The target is a dinitrogenase iron-molybdenum cofactor biosynthesis domain-containing protein from Methanobacteriales: MFGRYRFGSIEYGNKEYNHDIIVHIDGSVSKREKSLSREKYGTSHILSDREIEKLVNENPDVLVVGCGEVGALKVSDEAKNLVKENGIKLVSLPTPEAIKKFNKLKKEGKKVNALIHVTC

The starting binder is a nanobody: QVQLQESGGGLVQAGGSLRLSCAASGRTFSIYAMGWFRQAPGTEREFVAAIGRSSGRTYYADSVKGRFTISIDKAKNTVYLQMNSLKPEDTAVYYCAAFARVEEYEILTYWGQGTQVTVSS

Modelled complex:
Amino acid sequence: MFGRYRFGSIEYGNKEYNHDIIVHIDGSVSKREKSLSREKYGTSHILSDREIEKLVNENPDVLVVGCGEVGALKVSDEAKNLVKENGIKLVSLPTPEAIKKFNKLKKEGKKVNALIHVTC
Amino acid sequence: QVQLQESGGGLVQAGGSLRLSCAASGRTFSIYAMGWFRQAPGTEREFVAAIGRSSGRTYYADSVKGRFTISIDKAKNTVYLQMNSLKPEDTAVYYCAAFARVEEYEILTYWGQGTQVTVSS
């Protein structure tokens, strides 16, 4: 479950992260691989299909993207198409709202994973 | 669906000040926040500042804290960036951004065309 969020910092489980994270269906946490989007688009502010490919391959019911405090992370059309093609529901929201939605879906028994942008 | 018009860029000496403006038009009711990004040649577009439309809560990049102030005129859907104590490192194209809710679980960012800010030594 996600806990406290503040600009630049996010809690998941009993750990605090000061960088963008991925939360897998099994509850494990890894660091966002920003280079995969930077290589494709020249920026990590556009989320590529390459970056979310492993999350899609986990076959969640819902992929949650926390787009930053104000939502400055853009989900690319290629990423949206990849999610849609695999029958996965995409939720892309400002991070404070995204983590609440994630926790709700998890409590409802849905298979969910997430990519969380923690700054803007 | 949302159009942004920036103004206020230009040439200024180091230590000087500029004020940028950005007016939003179109489907402005969907906007929940506005902000500024900048991009220097050969670099990634970087966050500068943002403000929540309803909350008035502000966010700043560390490199501009204490020097730049973001504000919003909610009635005019216009965001301002007051830039004080400008440095040559602040030289960039400054882009206005509007963050909008377009579906229940979908947000979108609208961008202006950018305005050049040049800070000379």

The site spans the target's Cys67 to Lys74 loop, its Lys89 to Leu93 strand, Pro94 and nearby charged helix residues. Numbering runs sequentially along each chain, without an antibody scheme. All structures and binding effects here are predicted, not measured. Each round edits the baseline, the best design so far.

## Round 1

Do Phe99 to Arg and Thr109 to Leu improve binding, or are they a liability? Together they are a large predicted liability. In the binder's CDR3, Phe99 rests against target Val70, Gly71 and Ala72, while Thr109 grazes Gly71. The variant has no reliable pose. A charge may suit that small nonpolar patch poorly, but neither edit is isolated.

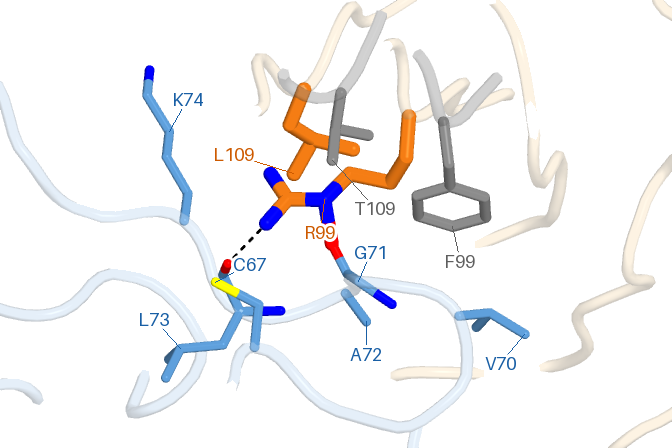
Phe99 to Arg and Thr109 to Leu near target Val70 to Lys74, with old side chains gray, new ones orange and target residues blue. Each close-up shows one of several predicted models, with close polar atoms joined by dashes; some don't hold up in repeat predictions, and the text doesn't count them.

## Round 2

What does Arg101 to Leu do to the interaction? It is predicted to loosen it. This CDR3 arginine forms a salt bridge with target Glu97, which leucine cannot do. No dependable pose emerges, suggesting that the charge pair helps position the loop.

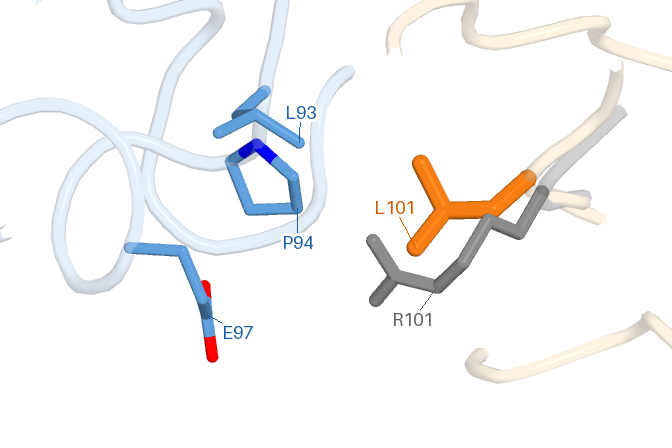
Arg101 to Leu near target Leu93, Pro94 and Glu97.

## Round 3

Do Arg101 to Pro and Tyr105 to Phe make a weaker binder? Yes, a much weaker one is predicted, and its placement is uncertain. Proline gives up the bridge to target Glu97 and may constrain CDR3. Phenylalanine lacks the hydroxyl of Tyr105, which hydrogen-bonds to target Lys101.

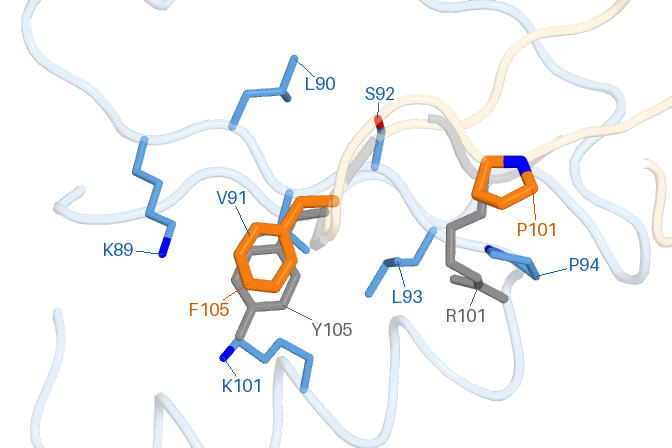
Arg101 to Pro and Tyr105 to Phe beside target Lys89 to Pro94 and Lys101.

## Round 4

How does a binder with Phe99 to Tyr and Ile107 to Trp compare with the baseline? It probably falls far short, with no convincing modelled pose. CDR3's Ile107 nestles among target Cys67, Gly71, Leu93 and Pro94, next to the patch Phe99 covers. Both replacements are larger, so either could crowd the interface.

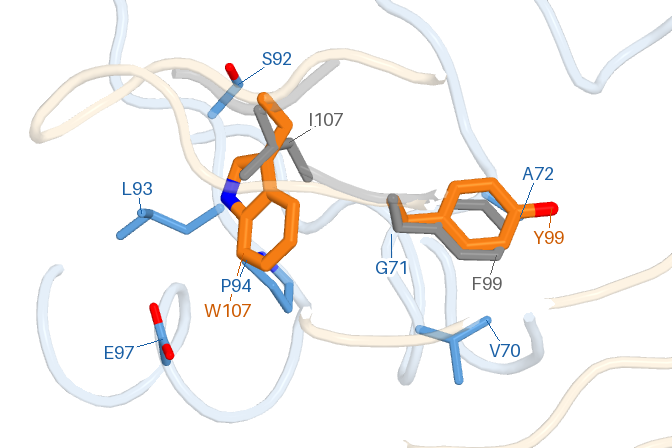
Phe99 to Tyr and Ile107 to Trp near target Val70 to Ala72 and Ser92 to Pro94.

## Round 5

Does Tyr105 to Phe alone give the target a stronger partner? No, a roughly equivalent one is predicted. The ring still touches target Val91, Leu93 and Lys101, and the backbone still pairs with Ser92. The lost hydrogen bond to Lys101 appears dispensable, which points to proline as the main problem in round 3.

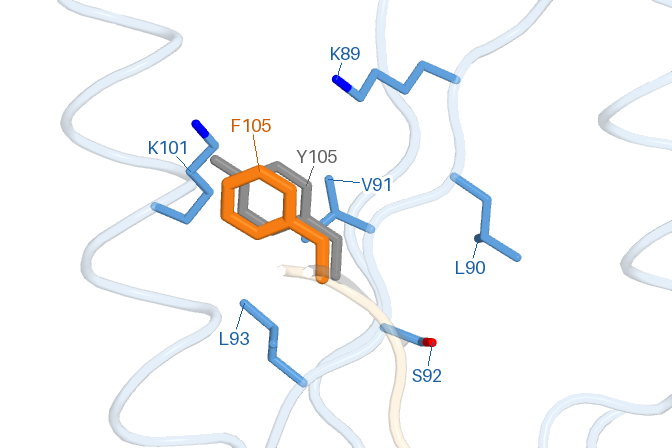
Tyr105 to Phe beside target Lys89 to Leu93 and Lys101.

## Round 6

Does Ala50 to Tyr help binding or hinder it? Neither; the predicted effect is about neutral. In CDR2, alanine touches target Val70. Tyrosine keeps that contact and hydrogen-bonds to Glu69, but the binder's Tyr59 loses its hold on Val70, perhaps cancelling the gain. The starting design remains the baseline.

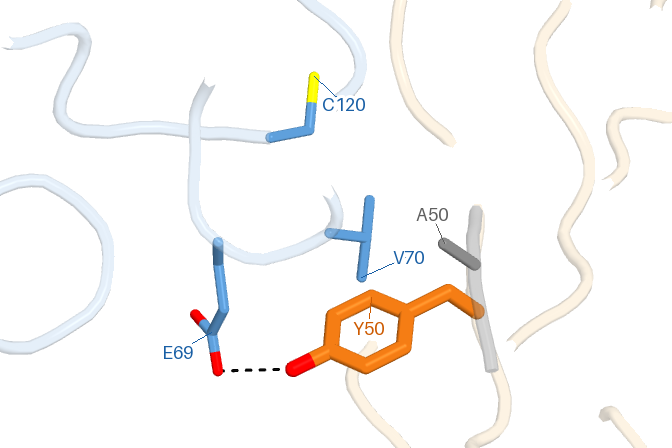
Ala50 to Tyr near target Glu69, Val70 and Cys120.

## Round 7

What effect does Tyr59 to Ser have on the interaction? It tightens it in the prediction and enters the baseline. This CDR2 position keeps a hydrogen bond to target Glu69 but stops packing against Glu69 and Val70. The binder's Glu44 also loses a hydrogen bond to target Ser44. These losses do not explain the improvement.

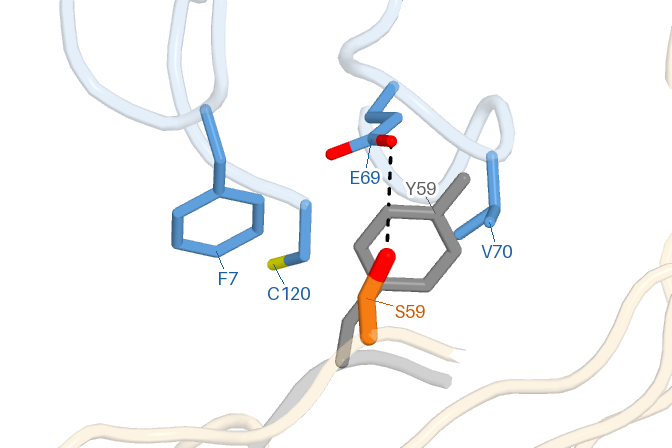
Tyr59 to Ser near target Phe7, Glu69, Val70 and Cys120.

## Round 8

Does Tyr32 to Val weaken the binder? Yes, predicted binding is far weaker, and no trustworthy pose remains. Tyr32, in CDR1, hydrogen-bonds to the backbone of target Val70 and leans on Val70 and Pro94. Valine has neither the reach nor the hydroxyl, so it probably cannot anchor there.

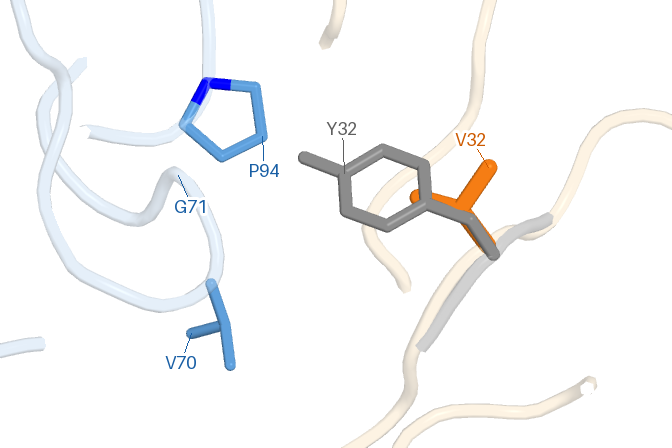
Tyr32 to Val, laid onto the earlier design's pose, near target Val70, Gly71 and Pro94.

## Round 9

How does Gly52 to Tyr measure up against the baseline? It probably outperforms it and is carried forward. Glycine at this CDR2 position makes no lasting contact. Tyrosine hydrogen-bonds to the backbone of target Glu69 and lies against Val70, plausibly filling unused space beside the loop.

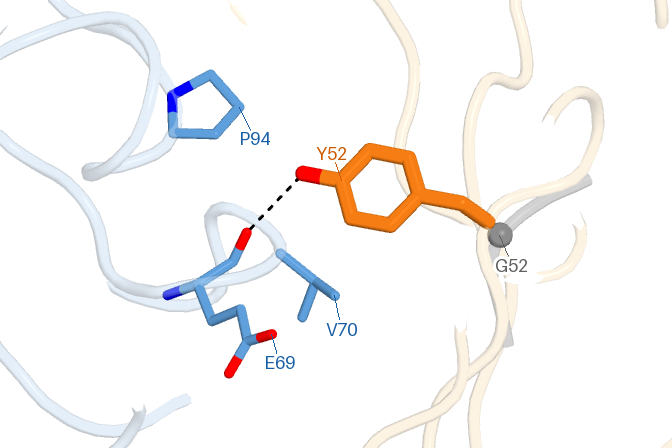
Gly52 to Tyr near target Glu69, Val70 and Pro94.

## Round 10

Do Tyr105 to Asp and Thr109 to Asn give the target a stronger partner? Yes, a stronger one is predicted, and both join the baseline. Asp105 trades some ring packing for salt bridges with target Lys89 and Lys101. Where threonine only brushed the target loop, Asn109 hydrogen-bonds to the backbone of Gly71 and Leu73 and contacts Ala72 and Lys74.

The binder's Ile107 also gains a backbone bond to target Ser92, while its Phe47, Ala50 and Tyr52 lose some packing. The credit belongs to the pair of edits.

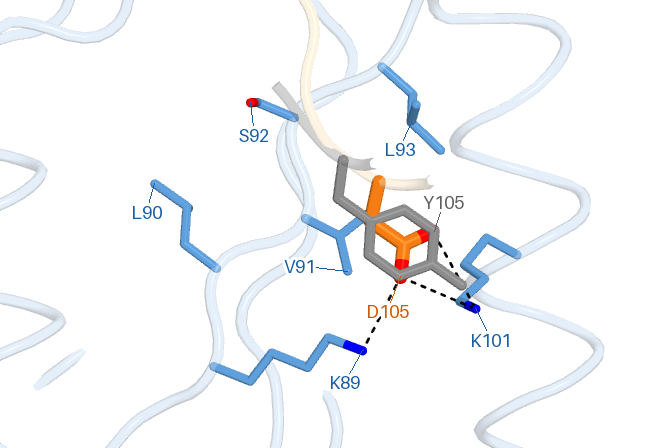
Tyr105 to Asp beside target Lys89 to Leu93 and Lys101.

## Round 11

Is Asp105 to Asn an improvement or a liability? Neither; predicted binding holds about level, and Asp105 stays. Both salt bridges vanish, while contact with target Val91 and backbone pairing with Ser92 persist. Every residue modelled here keeps those two, suggesting that they matter more than charge.

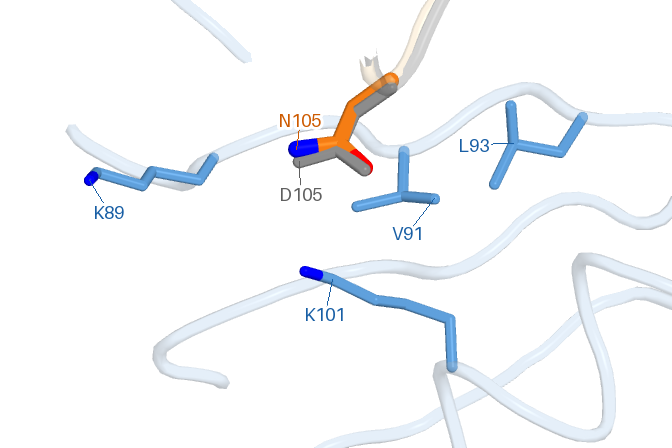
Asp105 to Asn near target Lys89, Val91, Leu93 and Lys101.

## Round 12

What do Tyr32 to Arg and Ile107 to Phe do to the interaction? They are predicted to loosen it greatly. Arg32 finds no steady partner, giving up tyrosine's contacts with target Val70 and Pro94. Phe107 keeps Ser92 and Pro94 but loses Cys67, Gly71 and Leu93. Either loss could be responsible.

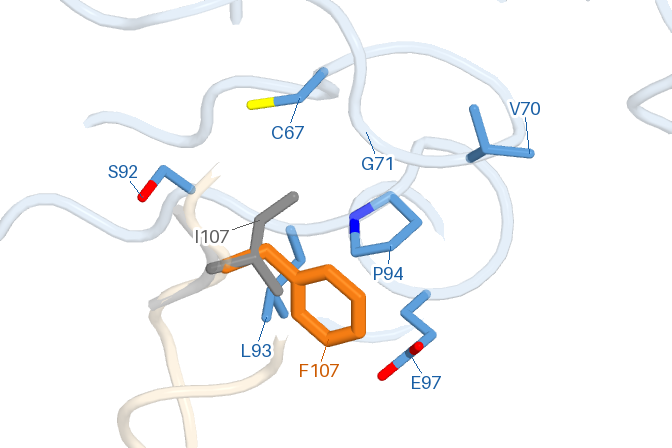
Ile107 to Phe near target Cys67, Gly71, Leu93 and Pro94.

## Round 13

Does Ile107 to Leu make a weaker binder? Yes, a far weaker one, by prediction. Leucine still meets target Cys67, Leu93 and Pro94, but loses Gly71 and the backbone bond to Ser92. The binder's Asp105 and Asn109 each lose a polar contact, despite gains at Phe47, Tyr52 and Ser59. Isoleucine's branching near the backbone may help seat this stretch of CDR3.

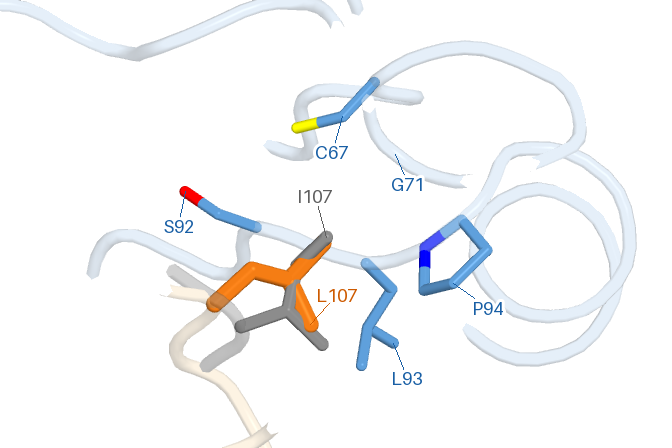
Ile107 to Leu among target Cys67, Gly71, Ser92, Leu93 and Pro94.

## Round 14

How does Arg57 to Ile compare with the baseline? It probably matches it, and the edit is not kept. Neither side chain at this CDR2 position engages the target steadily, which fits the unchanged prediction.

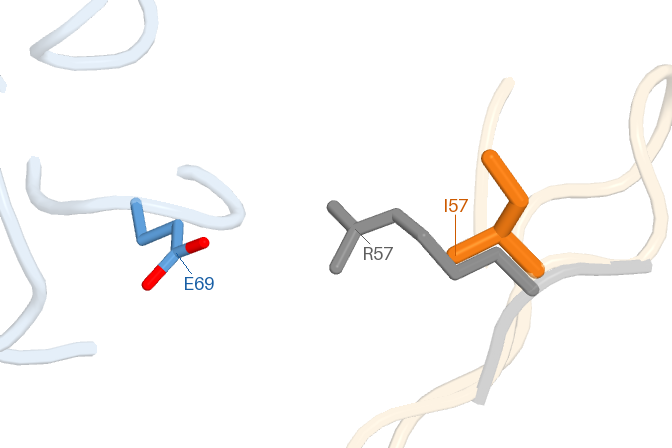
Arg57 to Ile with target Glu69.

## Round 15

Does Phe99 to Leu offer the target a stronger partner? No, a much weaker one is predicted. Leucine touches the same target residues, Val70, Gly71 and Ala72, and the binder's Phe37 and Glu44 even gain contacts. The contacts do not explain the drop, though a flat ring may cover this loop better.

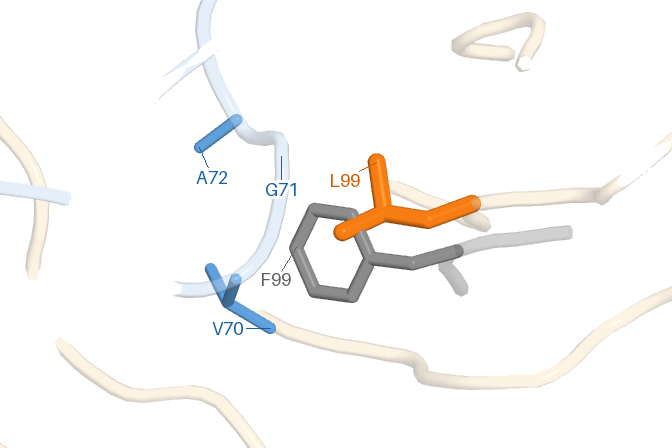
Phe99 to Leu beside target Val70, Gly71 and Ala72.

## What does this target want?

The best design carries Gly52 to Tyr, Tyr59 to Ser, Tyr105 to Asp and Thr109 to Asn, and is predicted to bind far better than the start: QVQLQESGGGLVQAGGSLRLSCAASGRTFSIYAMGWFRQAPGTEREFVAAIYRSSGRTSYADSVKGRFTISIDKAKNTVYLQMNSLKPEDTAVYYCAAFARVEEDEILNYWGQGTQVTVSS

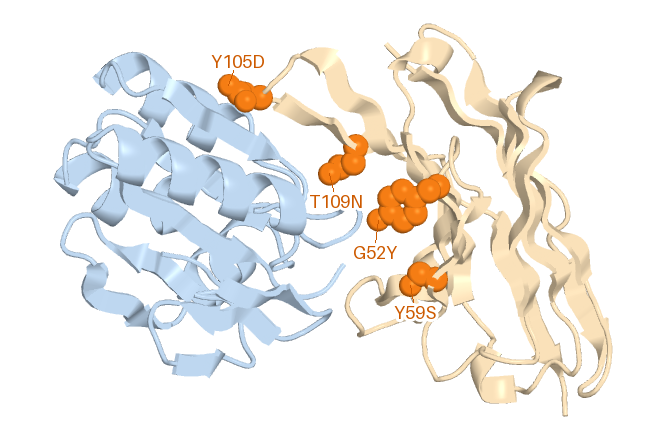
The final complex, with the target pale blue, the binder pale orange and side chains that differ from the start as orange spheres.

The predictions favor a closely fitted core on the binder: Phe99 over target Val70 to Ala72, Ile107 between that loop and Leu93, Tyr32 reaching the Val70 backbone, and a positive Arg101 opposite Glu97. Binder Glu44 and Glu106 pair with target Arg38 and Lys80, and Phe37 and Phe47 touch Cys120, though these positions go untested.

Around the core, the predictions favor Asn109 bonding to the target loop's backbone, together with Asp or Asn at 105, whose own backbone pairs with target Ser92. They also favor Tyr52 and a small, polar Ser59, although neither holds a steady contact in the final model. They argue against removing the ring at 32 or the charge at 101, and against reshaping 99 or 107, where even leucine costs heavily.